A single tyrosine is the only aromatic residue in this largely helical site on the ribonuclease VapC from unclassified Candidatus Bathyarchaeota. Near it lie small and aliphatic side chains, bordered by polar ones. The binder is an 86-residue miniprotein. All structures and outcomes here are computed, and none has been confirmed by experiment.

Target sequence: MTAMVLDASSLLLLIKSRGPEAANALKDAATVPLAGYEVGNALRTSVQVHHEMAPDTAETTLGNIHTCLKYMKIVDQSSLQAMTETLRTSLKHGLTYYDAAYLAVALSLGAPLITDDRHLAEAARRAGIQTADMASLTA

Starting binder: SEIKKEVKKMSEKEVVEILKKLLVKKFGIDKKAVDSKLKKLSKEDKKAVLEIVKELVKMNEKGKIDKDLGKALTGFALQYEIEKNQ

The two are predicted to dock like this:
Amino acid sequence: MTAMVLDASSLLLLIKSRGPEAANALKDAATVPLAGYEVGNALRTSVQVHHEMAPDTAETTLGNIHTCLKYMKIVDQSSLQAMTETLRTSLKHGLTYYDAAYLAVALSLGAPLITDDRHLAEAARRAGIQTADMASLTA
Amino acid sequence: SEIKKEVKKMSEKEVVEILKKLLVKKFGIDKKAVDSKLKKLSKEDKKAVLEIVKELVKMNEKGKIDKDLGKALTGFALQYEIEKNQ
């Protein structure tokens, strides 16, 4: 049974903040394939835009994140049914399709959505999905 | 915790030796990379990393996580402690 659905930023915070707690949480967590793309772009931004990470460090970090993703449930969203549910969620709640991908999965699994995006969290709450941000869970 | 109490008593030399052993032999991280990363950490940060690593090793020994996940989370612990003080 899935304990939570993580967006990309929440996944990053989980694995950075606590090693043992991350280990326990990851096996019961789910996300969407989009999270991998968002992580990849966040690493690019850290190297190219903020100049806070060396390219070699970004590659090592990516490898470590990929390992963590392997232990999570990655909910496939490539079927027409899944894409339709995501689009309907997007239109119903005024979300981008990308943000709706996370909420649609949380709805399908009946699981809480962990995000620090206020707009996404408000949409999830309106849809009857429990929400929290990762910072409040680790405080 | 027992691990936190145990690590608190350790000298910096003891912490470094145990960290090197666990990182290199248990999780297969390159020795040269380990030496380089540990030099960037204060004594207190080395202890923080060791506490996390010992917990991950304990989880691995209990079968709760495999070696690959332990290695990945150890990598994050090292990176976090290095970046926290910059």

That tyrosine is the target's Y71, and it begins with a hydrogen bond to binder D66, in the loop between helices 4 and 5. Binder helix 4 rests on target G19, P20 and A23, while helix 5 runs from Y71 toward target I15. Each variant makes a substitution in the best design so far and is compared with that design.

## Variant 1: Y80N

What does Y80N, in binder helix 5, do to predicted binding?

Result: Predicted binding is improved, and Y80N is carried forward. The tyrosine only grazes target K16, whereas asparagine rests against it and hydrogen bonds to its backbone. Binder L56 also gains contact with target P20. A compact polar group probably fits this spot better than a bulky ring.

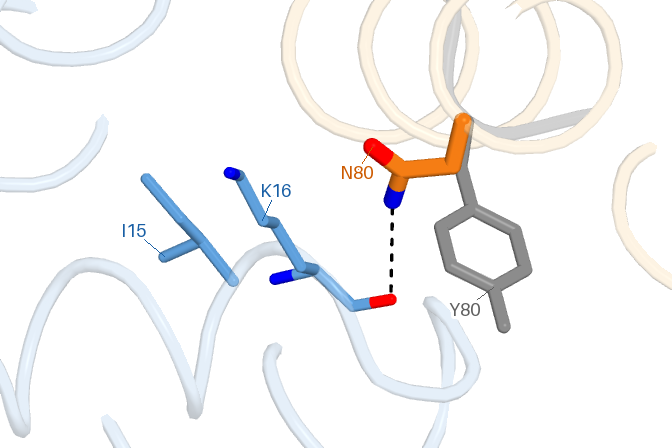
Y80N beside target I15 and K16, with the old side chain gray, the new one orange and target residues blue. Throughout, dashed lines are the polar contacts of just the one model drawn; only those that persist from model to model count as bonds in the text.

## Variant 2: L56W

How does L56W, in helix 4, fare?

Result: It underperforms in silico by a wide margin. The leucine lies against target G19 and P20, and with tryptophan the complex cannot be modelled reliably. Glycine and proline let a partner helix come close, which may leave no room for a double ring.

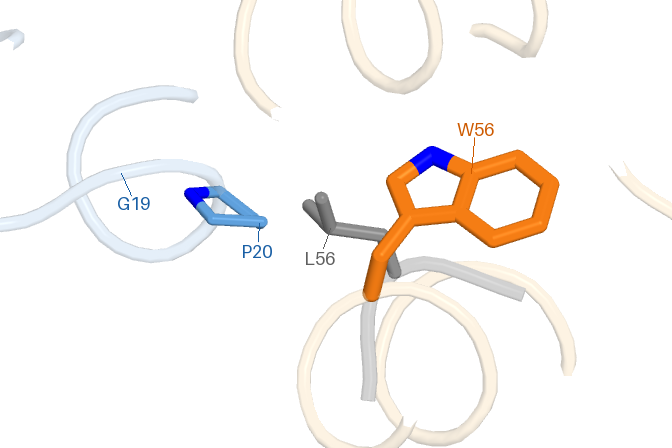
L56W with target G19 and P20.

## Variant 3: L73W

What follows from L73W, in helix 5?

Result: Predicted binding is essentially unchanged, so leucine stays. Leucine touches target A23, while tryptophan also reaches L14, I15, A22, L26 and C68 and hydrogen bonds to the G19 backbone. Binder E81 gains a salt bridge with target R18, but binder L56 leaves target G19 and binder M59 slides from target A23 to N24. The ring finds room, though shifts in helix 4 may offset its added contacts.

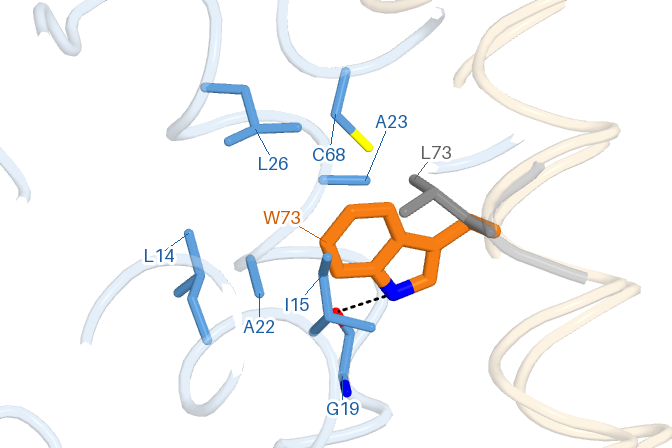
L73W among target L14, I15, G19, A22, A23, L26 and C68.

## Variant 4: L73N

And L73N, at the same position?

Result: The predicted effect is strongly negative. Leucine's contact with target A23 gives way to an uncertain binding arrangement. Asparagine is near leucine in size, so polarity is the likely problem: an amide is costly to bury on a mostly nonpolar patch.

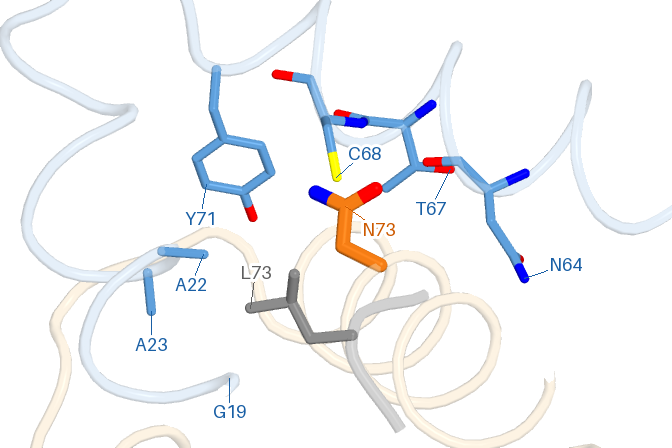
L73N overlaid on the earlier design's pose, near target G19, A22, A23 and C68.

## Variant 5: D66I

What happens with D66I, in the loop before helix 5?

Result: This substitution is predicted to weaken binding sharply, and no dependable complex emerges. The aspartate leans on target Y71 and hydrogen bonds to it, a bond that an isoleucine side chain cannot make. Aspartate also often stabilizes the start of a helix, so the binder's local shape may suffer too.

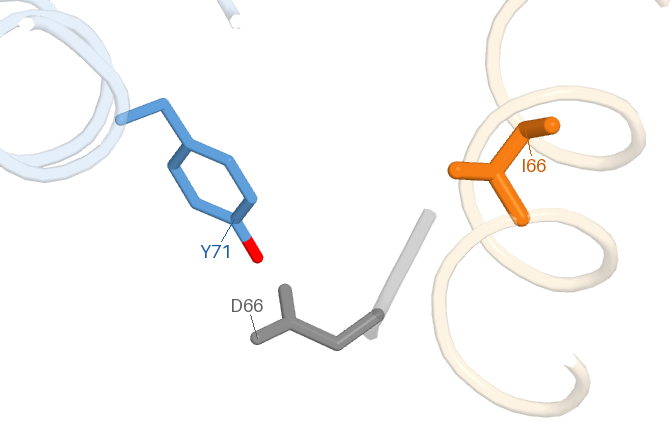
D66I overlaid on the earlier design's pose, beside target Y71.

## Variant 6: F76Y

How does F76Y, in helix 5, compare?

Result: It is computed to be unfavorable. Phenylalanine sits against target I15, N64 and I65. Tyrosine keeps both isoleucines and reaches K16 and T61 but loses N64, while binder L73 picks up target C68. The added hydroxyl makes no evident hydrogen bond and may be awkward beside these hydrophobic side chains.

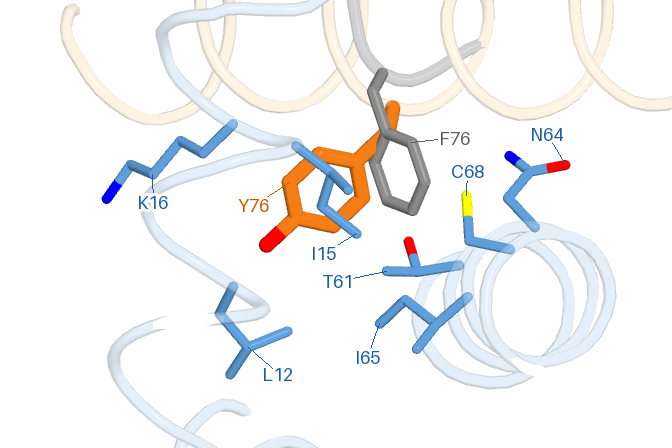
F76Y among target I15, K16, T61, N64 and I65.

## Variant 7: L56H

What is the effect of L56H, in helix 4?

Result: Predicted binding is greatly reduced. Leucine covers target G19 and P20, but with histidine the binder has no trustworthy placement. Histidine is smaller than tryptophan and fares badly too, suggesting that this close approach suits an aliphatic side chain better than a rigid ring with a polar nitrogen.

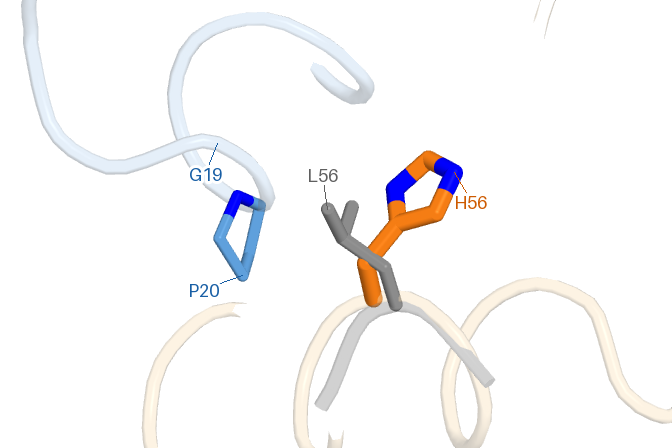
L56H overlaid on the earlier design's pose, by target G19 and P20.

## Variant 8: Q79H

What does Q79H, in helix 5, bring?

Result: The variant underperforms in silico. Glutamine brushes target T57, while histidine keeps no consistent contact with the target. The more flexible glutamine may reach the threonine more easily, although so light a contact is only a partial explanation.

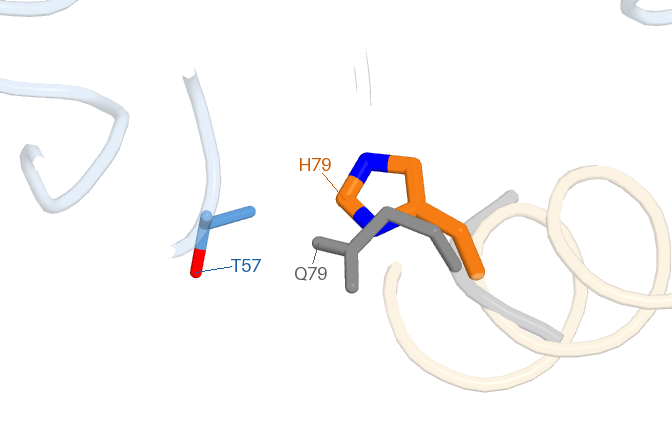
Q79H near target T57.

## Variant 9: I65Q

How does the loop substitution I65Q affect the design?

Result: The predicted effect is large and negative. Binder I65 has only a glancing contact with target A23, yet glutamine leaves the docking uncertain. That contact alone hardly accounts for the loss. The isoleucine may also hold the loop against the binder's own helices.

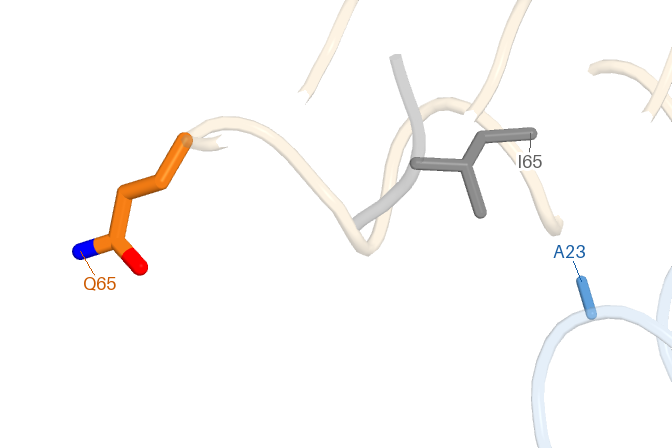
Binder I65Q overlaid on the earlier design's pose, near target A23.

## Variant 10: D68I

What comes of D68I, early in helix 5?

Result: It is computed to be highly unfavorable. The aspartate only skims target T67, and the isoleucine variant yields no reliable complex. The contacts do not explain this, but a negative charge often stabilizes a helix's first turn, and a hydrophobic replacement would give that up.

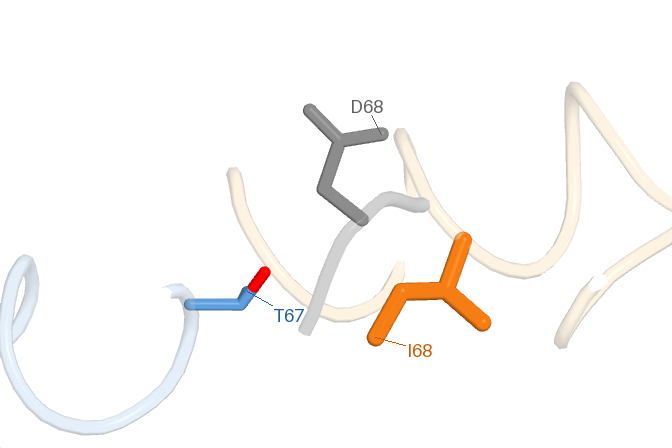
D68I overlaid on the earlier design's pose, near target T67.

## Variant 11: A72L

How does the interface respond to A72L, in helix 5?

Result: Predicted binding is severely reduced. Alanine nestles against target N64 and T67, whereas with leucine the binder's position becomes doubtful. The helices probably pass so closely here that a larger side chain would push them apart.

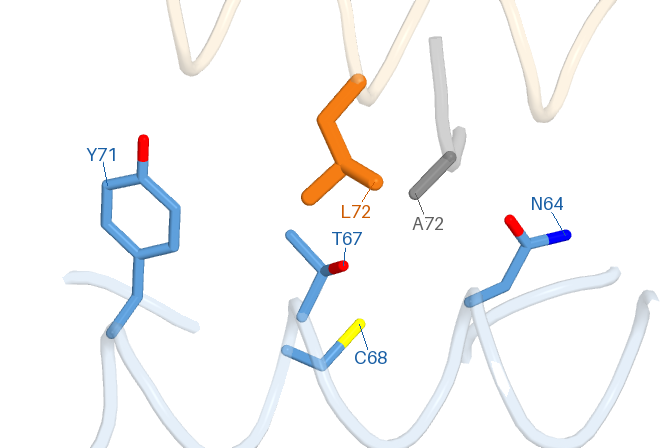
A72L with target N64, T67, C68 and Y71.

## Variant 12: L73V

What does L73V do in helix 5?

Result: It is predicted to weaken binding. Valine keeps leucine's contact with target A23 and adds G19. Binder I52 and I65 gain target P20 and A23 respectively, but L56 loses G19 and M59 moves from A23 to N24. Taken with the tryptophan and asparagine results, this suggests a need for a hydrophobic residue at least as large as leucine. Valine is also less suited to helices.

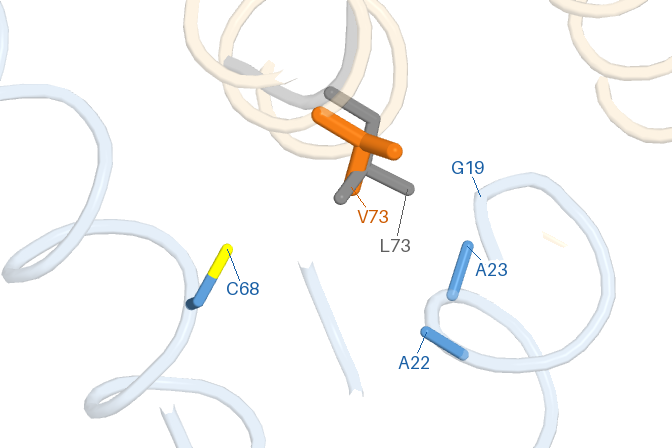
L73V near target G19, A22, A23 and C68.

## Variant 13: F76M

What is the outcome of F76M, in helix 5?

Result: It outperforms the best design so far by a wide margin in silico and is carried forward. Methionine retains phenylalanine's contacts with target I15, N64 and I65 and adds K16 and T61. Binder I52, I65 and L73 gain target P20, A23 and I15 respectively, though L56 loses G19 and P20. Tyrosine also reached K16 and T61, so the advantage more likely lies in a flexible, nonpolar chain that molds to the surface.

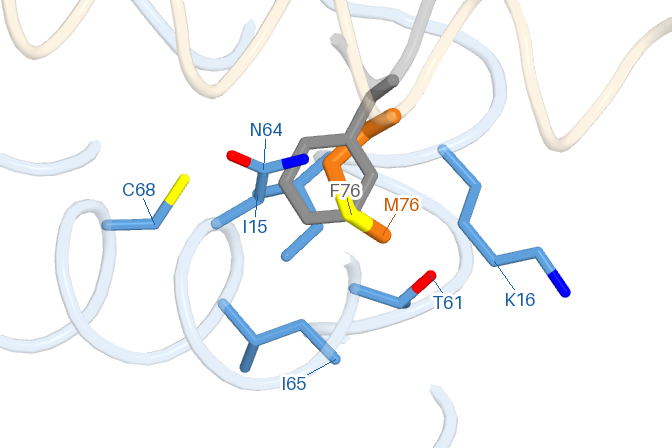
F76M among target I15, K16, T61, N64, I65 and C68.

## Variant 14: V57A

Does V57A, in helix 4, change anything?

Result: The predicted effect is positive, and V57A joins Y80N and F76M. Neither valine nor alanine has a lasting contact with the target, but neighboring binder L56 regains target P20. The benefit is presumably indirect, perhaps because alanine favors a helix and lets this one settle.

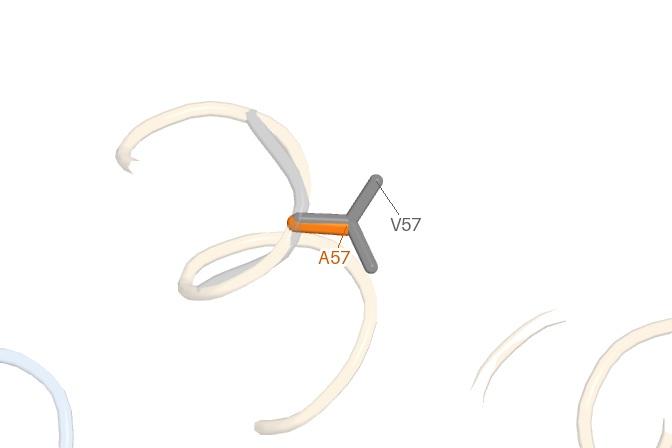
V57A, with no target residue close enough to be drawn.

## Variant 15: N80D

How does N80D, in helix 5, measure up?

Result: Predicted binding stays about level, and asparagine is retained. Aspartate still rests on target K16 but loses the hydrogen bond to its backbone. That bond therefore seems dispensable: compact size may be what matters, or attraction to the lysine may compensate, although no salt bridge appears.

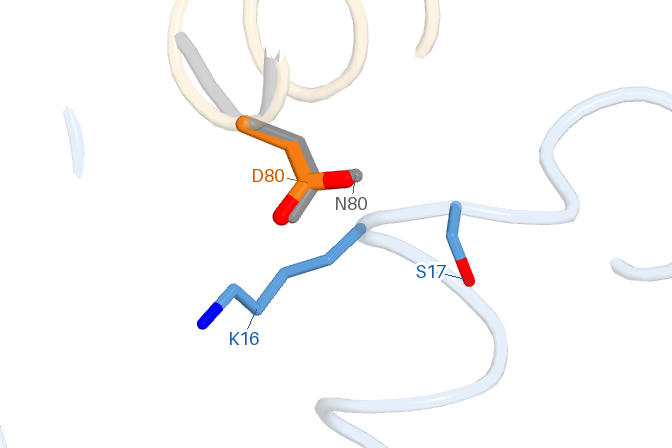
N80D beside target K16 and S17.

## Variant 16: M76E

What happens with M76E, in helix 5?

Result: The variant underperforms badly in silico. Methionine fits among target I15, K16, T61, N64 and I65, while glutamate gives no credible binding arrangement. Both are long and flexible, so the likely cost is burying a charge against the isoleucines, even with a lysine nearby.

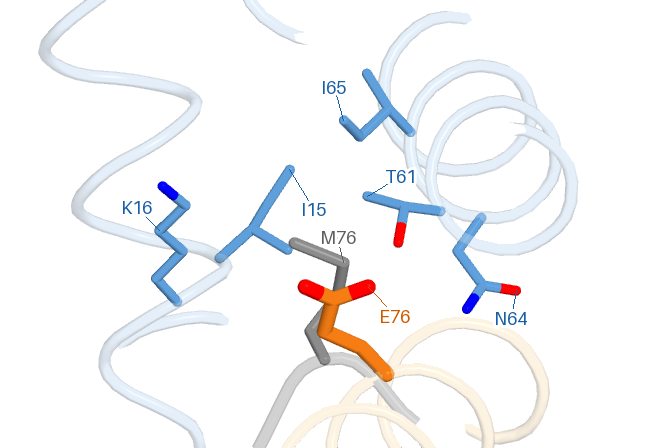
M76E with target I15, K16, T61, N64 and I65.

## Variant 17: M76F

What does M76F do now that the binder carries V57A?

Result: It is computed to be strongly unfavorable, so methionine stays. Phenylalanine touches the same target residues as methionine, and the only contact lost is between binder L73 and target C68. The contacts explain little of so large a gap, which may reflect how snugly each side chain fits.

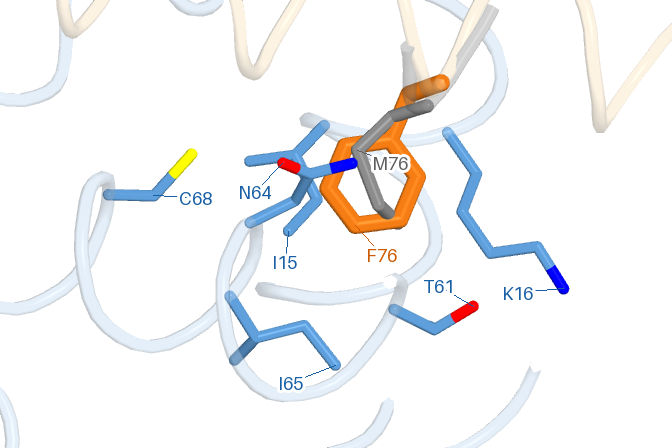
M76F among target I15, K16, T61, N64, I65 and C68.

## The overall best design

The best design carries V57A + F76M + Y80N. It far outperforms the starting binder in silico, and its interface is modelled with confidence.

Final binder: SEIKKEVKKMSEKEVVEILKKLLVKKFGIDKKAVDSKLKKLSKEDKKAVLEIVKELAKMNEKGKIDKDLGKALTGMALQNEIEKNQ

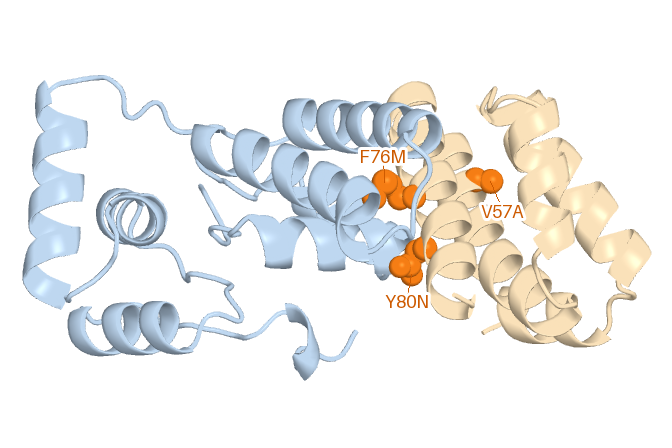
The whole final complex, with the target pale blue, the binder pale orange and side chains that differ from the start as orange spheres.

## What this target wants

The predictions favor a hydrophobic center on binder helix 5. Position 76 does best with flexible methionine against target I15 and I65, and worse with aromatic rings or glutamate. Position 73, over target A22, A23 and C68, favors leucine and tolerates tryptophan, but not valine or asparagine. Position 72 favors small alanine against target N64 and T67.

On helix 4, binder I52, E55, L56 and M59 surround target P20. The predictions favor leucine over tryptophan or histidine at 56, and alanine over valine at 57. Around the loop they favor keeping binder I65, D66 and D68, with D66 hydrogen bonded to target Y71 and binder L69 resting on that tyrosine.

Toward the binder's C-terminus, compact asparagine or aspartate at 80 suits target K16, and glutamine at 79 is preferred to histidine beside target T57. Binder E83 forms a salt bridge with target K16 and binder Q86 hydrogen bonds to the backbone of target E52, though neither position was varied.

Overall, the predictions argue against bulk where helices pass closely, polar groups in the hydrophobic center, and hydrophobic replacements for the aspartates at the start of helix 5.